# Substitutions in a minibinder against an acyl-CoA thioesterase

The starting design is an 85-residue minibinder that lays an extended strand alongside a strand of its target, an acyl-CoA thioesterase from Gammaproteobacteria.

Target sequence: MNLAQFTHITEEHVRWGDCDMLGHVNNTLFLRYIESARIAYIEEVMHSDLLPGAQVGWVIADLHCNFRGQLHYPAKLETGSRITRVGSSSATIEAAIFANGEPAPVFTSTAVIVWCDYQEGKSLRIPDRIREAIRGHEGDVEGL

Starting binder: GFRILTPEEKARYYELFAKAMRAFEAAGNEQIEGEVSVSGVYPALRQENAISFEDVLLAKMFLNSKNAELRAARQEFLDEVKSLQ

Structure prediction before any mutation:
Amino acid sequence: MNLAQFTHITEEHVRWGDCDMLGHVNNTLFLRYIESARIAYIEEVMHSDLLPGAQVGWVIADLHCNFRGQLHYPAKLETGSRITRVGSSSATIEAAIFANGEPAPVFTSTAVIVWCDYQEGKSLRIPDRIREAIRGHEGDVEGL
Amino acid sequence: GFRILTPEEKARYYELFAKAMRAFEAAGNEQIEGEVSVSGVYPALRQENAISFEDVLLAKMFLNSKNAELRAARQEFLDEVKSLQ
């Protein structure tokens, strides 16, 4: 797994406030970095806003994470994201965080997201406009 | 769908999560490596009256922590989440 395999890249820097006094990044912040990348993908690729209180939107049905390495200050982060499969109501997003140009990621995740009616708790078919946007960005994707 | 918490359930949920986070802060930013997984139905972004997958994942990250107070607080929180589901 390397950064070039991903279709969407976000960049940020570890901040001094992200670290303990020894310069170690709080592992809990990896989830914030990944969340930021996922939001950016949804907004920039799917052209879709996720707002608190919306009646329809994505849920996470499954999330697998692997903490592979530690981050230290200072660090430049590059987070790669891609959709690898789209079903009727679901999609699979893979993501990985790379630090300081190193070839091995410090964190990887695979999430299954599902388009849902939040009030009724039912899965819904992913709208055609989102499916088309994913295809336009990713190219050939399983299930599209 | 995902579970919508009543006001009483929300108060208890946040009480236990806050306790776990204070224990984590007192434990000094313990580092972990390895795999952690969460399954269920959770909104992709935090919503006020919903269980957060991030909160659950955070609690699971430290179940095997060397710090006994952190282990206990995280377990108590996870037990509450299980009872809500």
């Amino acid at each position: 797994m390397n950064l070039a395999q991903f279709t969407h890249i976000t960049e940020e820097h570890v901040r001094w406030g992200d670290c303990d006094m020894l310069g170690h990044v709080n592992n809990t912040l990896f989830l914030r970095y990944i969340e930021s990348a996922r939001i950016a993908y949804i907004e920039e690729v799917m052209h879709s806003d996720l707002l608190p209180g919306a009646q329809v939107g994505w849920v996470i049905a499954d999330l697998h994470c692997n903490f592979r390495g530690q981050l230290h200050y200072p660090a430049k982060l590059e987070t790669g994201s891609r959709i690898t499969r789209v079903g009727s109501s679901s999609a699979t997003i893979e993501a990985a965080i790379f630090a300081n140009g190193e070839p091995a990621p410090v964190f990887t995740s695979t999430a299954v997201i599902v388009w849902c009616d939040y009030q009724e708790g039912k899965s819904l078919r992913i709208p055609d406009r989102i499916r088309e946007a994913i295809r336009g960005h990713e190219g050939d994707v399983e299930g599209l | 769908g995902f579970r919508i918490l009543t006001p009483e359930e929300k108060a208890r949920y946040y009480e236990l999560f806050a306790k776990a986070m204070r224990a984590f802060e007192a434990a000094g930013n313990e580092q972990i490596e390895g795999e952690v997984s969460v399954s269920g139905v959770y909104p992709a972004l935090r919503q006020e009256n919903a269980i957060s997958f991030e909160d659950v994942l955070l609690a699971k990250m430290f179940l095997n922590s060397k710090n006994a107070e952190l282990r206990a607080a995280r377990q108590e929180f996870l037990d509450e989440v299980k009872s809500l589901q």

Binder Gly34, Val36, Val38, Gly40, Tyr42 and Ala44 form a ladder of backbone hydrogen bonds running from target Phe67 to Trp58. The binder's second helix rests hydrophobic side chains against target Thr28, Leu31, Ile60, Leu63 and Phe67, while binder Phe2 sits on target Val59 and Tyr118.

Every structure and change in binding described here is predicted, not measured. Each round starts from the best design so far, called the parent.

## Round 1: Pro43→Val

Pro43→Val in the binder greatly weakens predicted binding. This loop proline only grazes target Trp58, Val59 and Ile60, yet with valine the binder cannot be placed reliably. Proline's ring restricts the backbone, so it may hold the loop in shape.

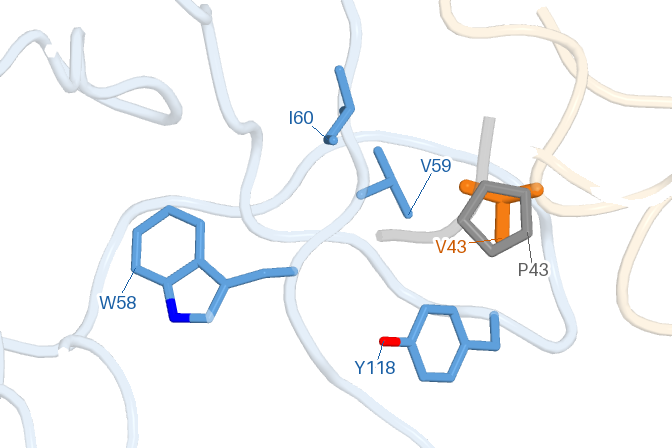
Pro43→Val, with the old side chain gray, the new one orange, and target Trp58, Val59, Ile60 and Tyr118 blue. The close-ups each come from a single predicted structure, whose polar contacts are dashed; only those that persist from model to model count as bonds in the text.

## Round 2: Leu57→Phe

Given Leu57→Phe, predicted binding drops. Leucine, in the second helix, touches target Leu31, and phenylalanine also reaches Leu63 and Cys65. However, binder Phe24 and Asn29 lose contact with target Asn26, and Asn29 loses its hydrogen bond to target His24. The ring may fit only at the expense of contacts elsewhere.

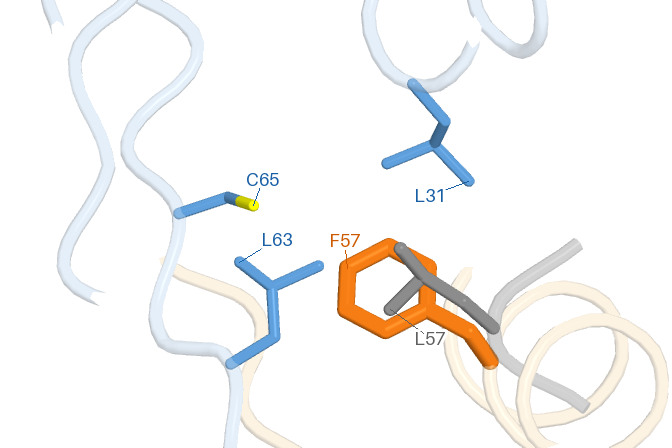
Leu57→Phe beside target Leu31, Leu63 and Cys65.

## Round 3: Glu35→Phe

Set against the parent, the Glu35→Phe variant is predicted to be far inferior. The binder's glutamate lies in the pairing strand against target Asn66, and phenylalanine leaves no dependable model of the complex. An aromatic ring probably makes a poor partner for that polar neighbor.

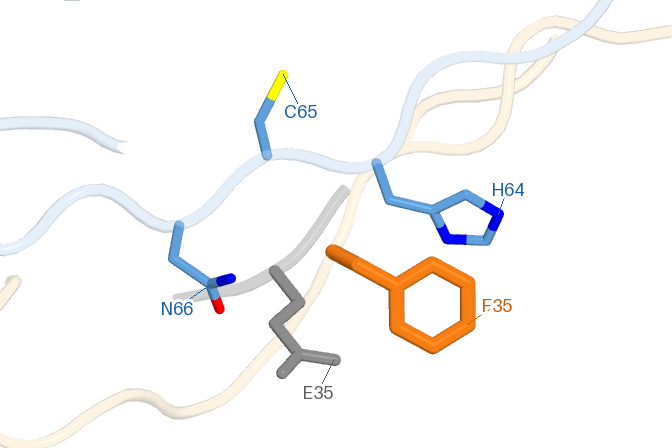
Binder Glu35→Phe beside target His64, Cys65 and Asn66.

## Round 4: Asn64→Lys

Consider Asn64→Lys, which improves computed binding. Neither side chain at this second-helix position keeps a steady hold on the target, although binder Leu57 gains contacts with target Leu63 and Phe67. Lysine favors helices more than asparagine does, so the benefit may be indirect. This variant becomes the parent.

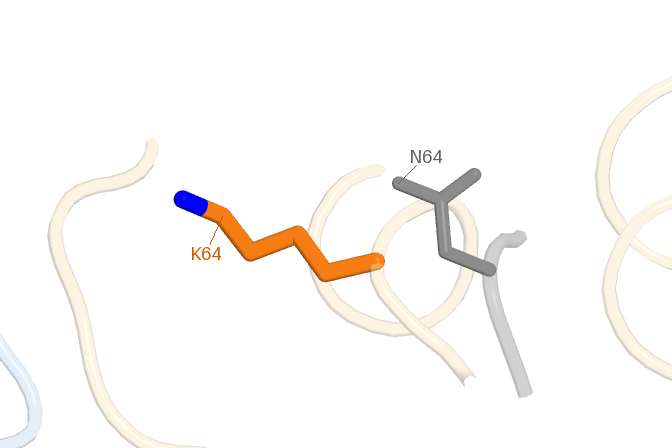
Asn64→Lys, with no target residue close enough to be drawn.

## Round 5: Gly40→Lys

As for Gly40→Lys, the variant is expected to bind much more loosely. Gly40, just past the binder's strand, forms a backbone hydrogen bond with target Ala61. With lysine, no convincing bound arrangement emerges, perhaps because there is little room for a side chain.

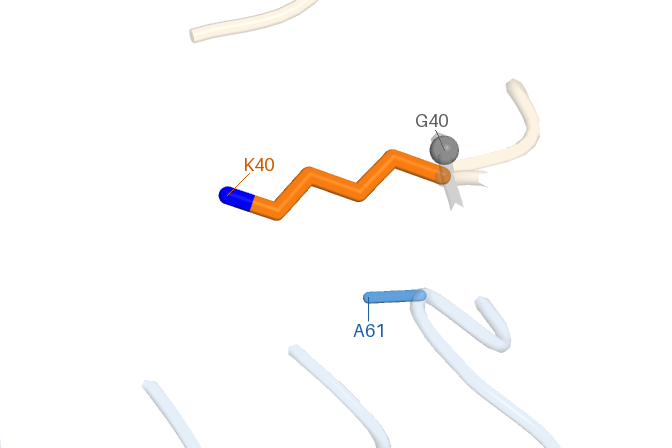
Gly40→Lys next to target Ala61.

## Round 6: Phe2→Leu and Glu33→Asp

Together, Phe2→Leu and Glu33→Asp sharply weaken predicted binding. In the parent, Phe2 rests on target Val59 and Tyr118, while loop residue Glu33 skims target Phe67 through Gln70. The variant's placement is uncertain. Both substitutions shorten a side chain, and either could be responsible.

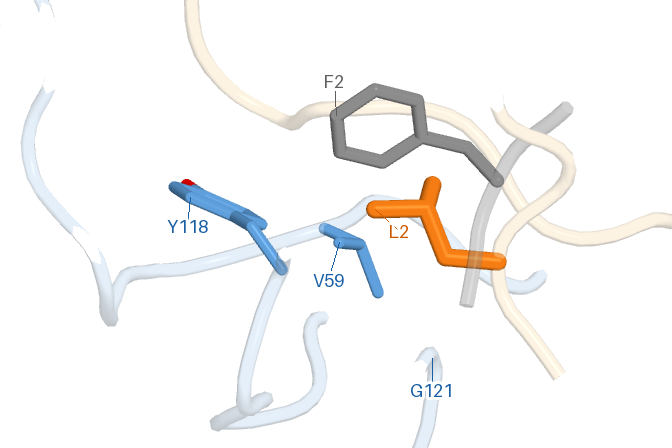
Phe2→Leu near target Val59, Tyr118 and Gly121.

## Round 7: Leu57→Lys and Leu58→Asn

With Leu57→Lys and Leu58→Asn, modelled binding falls steeply. Between them, these helix leucines cover target Asn27, Thr28, Leu31, Leu63, Cys65 and Phe67, and the variant finds no reliable fit. Burying charged and polar groups on this largely hydrophobic patch is probably costly, though the two effects cannot be separated.

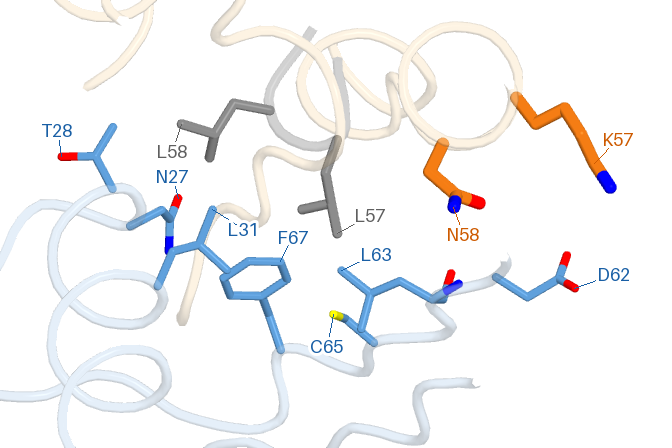
Leu57→Lys and Leu58→Asn laid onto the parent's pose, near target Thr28, Leu31, Leu63, Cys65 and Phe67.

## Round 8: Phe2→Leu and Val36→Lys

Compared with the parent, the variant carrying Phe2→Leu and Val36→Lys has far poorer predicted binding. It removes the ring that meets target Val59 and Tyr118, along with a strand-favoring valine whose backbone pairs with target Cys65. No trustworthy complex results. Since Phe2→Leu also appears in round 6, the lysine cannot be singled out.

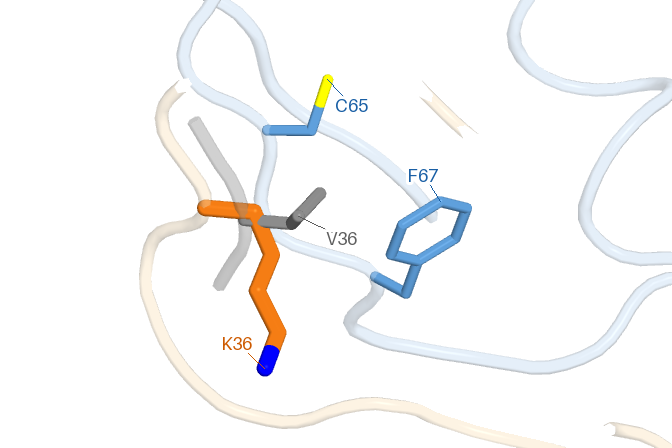
Val36→Lys beside target Cys65 and Phe67.

## Round 9: Gly1→Pro

Take Gly1→Pro, which leaves predicted binding about the same. The binder's terminal glycine makes a backbone hydrogen bond with target Gly121, whereas proline leans on target Val59, Tyr118 and Gly121. The exchange appears roughly even, and the parent keeps glycine.

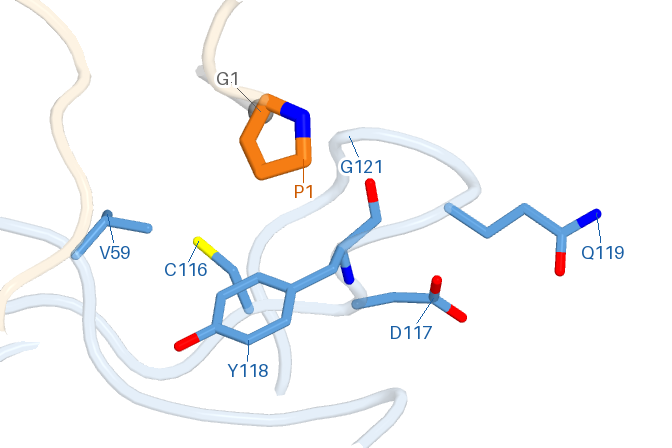
Gly1→Pro among target residues including Val59, Tyr118 and Gly121.

## Round 10: Gly34→Met

With Gly34→Met, the binder is predicted to hold the target far more loosely. Gly34 leads into the binder's strand and pairs with the backbone of target Phe67. Methionine leaves the binding mode unresolved, possibly because this spot needs glycine's small size or unusual backbone angles.

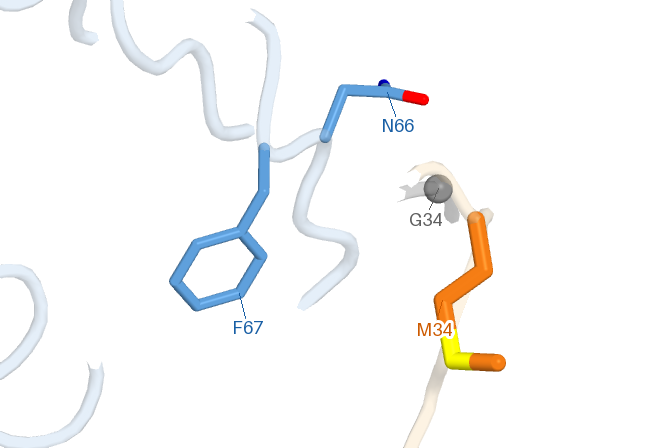
Gly34→Met beside target Asn66 and Phe67.

## Round 11: Gly40→Tyr

Gly40→Tyr greatly weakens computed binding. Where glycine pairs with target Ala61, tyrosine, like lysine before it, yields no credible docked structure. The same result from two chemically different large residues suggests a limit on space or backbone shape.

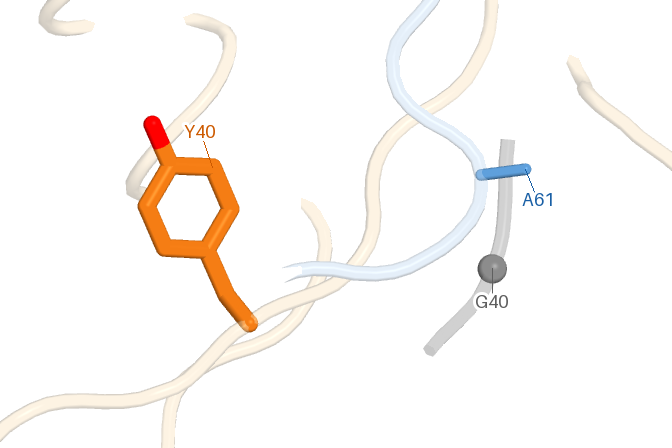
Gly40→Tyr laid onto the parent's pose, next to target Ala61.

## Round 12: Phe53→Ala

Given Phe53→Ala, predicted binding rises. In the second helix, phenylalanine contacts target Ile60 and Leu63, while alanine retains only Ile60. Binder Glu33 and Ser37 gain packing against target Arg68 and His64, respectively, and binder Arg46 no longer sits near the like-charged target Arg32, though some packing elsewhere is lost. Less bulk may let the binder settle more comfortably. Ala53 joins Lys64 in the parent.

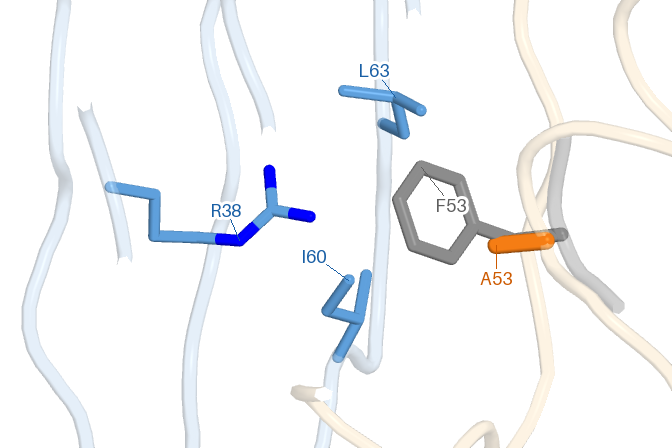
Phe53→Ala near target Arg38, Ile60 and Leu63.

## Round 13: Leu45→Ala and Met61→Leu

Against the parent, the variant with Leu45→Ala and Met61→Leu shows superior predicted binding. Loop position 45 keeps its contact with target Ile39. In the helix, methionine touches target Phe67, and leucine reaches Asn27 as well. Binder Ala44 loses its backbone hydrogen bond to target Trp58 but gains contact with Leu50. Neither substitution is tested alone, so the credit cannot be assigned, and both are carried forward.

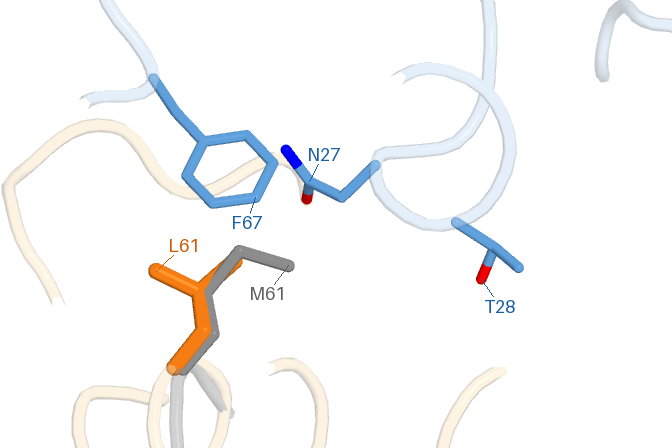
Met61→Leu beside target Asn27, Thr28 and Phe67.

## Round 14: Tyr42→Leu and Ala44→Trp

Consider Tyr42→Leu with Ala44→Trp, a pair that makes modelled binding much worse. Position 42 loses its backbone hydrogen bond to target Ile60. Ala44 bonds through its backbone to target Arg38 and nestles against Leu50 and Trp58, whereas tryptophan lies on target Val59 and Tyr118. Hydrogen bonds from the binder's strand to target Asp62 and His64 are also lost, suggesting a disturbance that spreads beyond the loop.

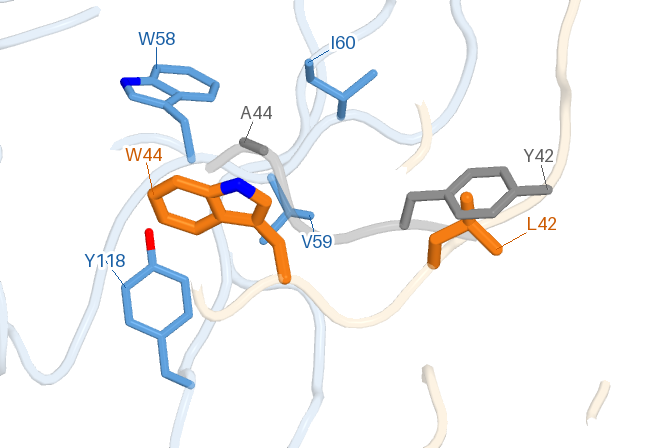
Ala44→Trp and Tyr42→Leu, with the parent laid onto the new pose, near target Trp58, Val59, Ile60 and Tyr118.

## Round 15: Val41→Phe and Leu57→Phe

As for Val41→Phe with Leu57→Phe, the expected binding is far looser. Loop position 41 extends its reach from target Val59 to Cys116 and Gly121. Position 57 keeps target Leu31, Cys65 and Phe67 but loses Leu63, and binder Ala53 parts from target Ile60. Leu57→Phe alone hurts in round 2, so it plausibly contributes, while the role of Val41→Phe remains open.

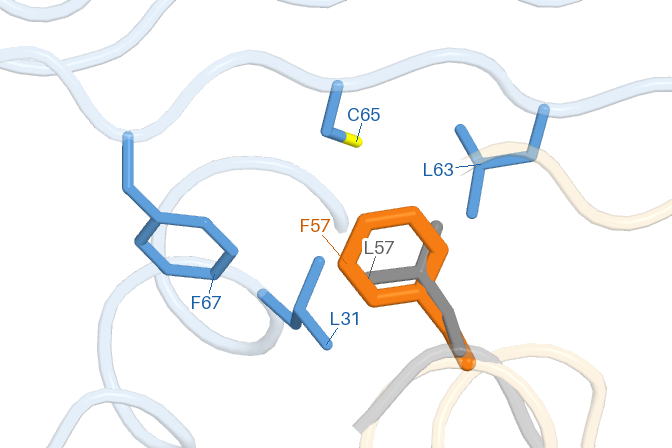
Leu57→Phe among target Leu31, Leu63, Cys65 and Phe67.

## Round 16: Glu30→Leu

Glu30→Leu in the binder weakens predicted binding. Either residue at this loop position only brushes target Asn27. Elsewhere, binder Phe24, Ala53 and Glu54 lose contact with target Asn26, Ile60 and Leu63, respectively. The local contacts do not explain the result.

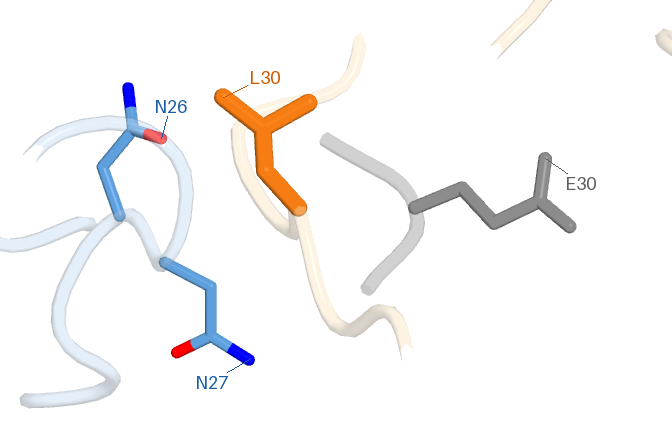
Glu30→Leu near target Asn26 and Asn27.

## The best design

The best design is the round 13 variant, carrying Leu45→Ala, Phe53→Ala, Met61→Leu and Asn64→Lys. Its predicted binding is far better than the starting design's, and its interface is modelled with confidence.

Final binder: GFRILTPEEKARYYELFAKAMRAFEAAGNEQIEGEVSVSGVYPAARQENAISAEDVLLAKLFLKSKNAELRAARQEFLDEVKSLQ

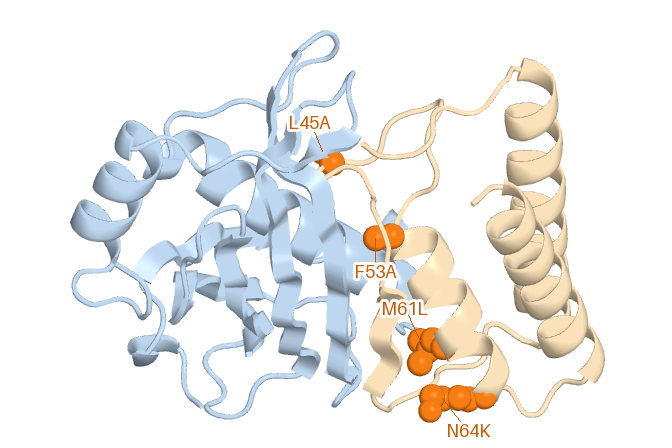
The whole final complex, with the target pale blue, the binder pale orange, and side chains that differ from the start as orange spheres.

## What this target wants from a binder

The predictions favor backbone pairing between binder positions 34 to 42 and target Phe67 to Ile60. Along that stretch, they prefer glycine at 34 and 40 to the large residues tried. The best design keeps valine at 36 and 38, with polar Glu35, Ser37 and Ser39 facing target Asn66, His64 and Asp62. Just beyond, proline is favored over valine at 43.

On the second helix, the favored arrangement has leucines at 57, 58 and 61 covering the patch around target Leu31 and Phe67, a small alanine at 53, and lysine at 64, away from the interface. Phe2 on target Val59 and Tyr118 and the alanines at 44 and 45 also belong to this design, though these positions are tested only in pairs.

The predictions argue against aromatic rings at binder positions 35 and 57, a polar pair at 57 and 58, leucine at 30, and leucine at 42 combined with tryptophan at 44. A larger side chain may touch more of this target and still lower predicted binding.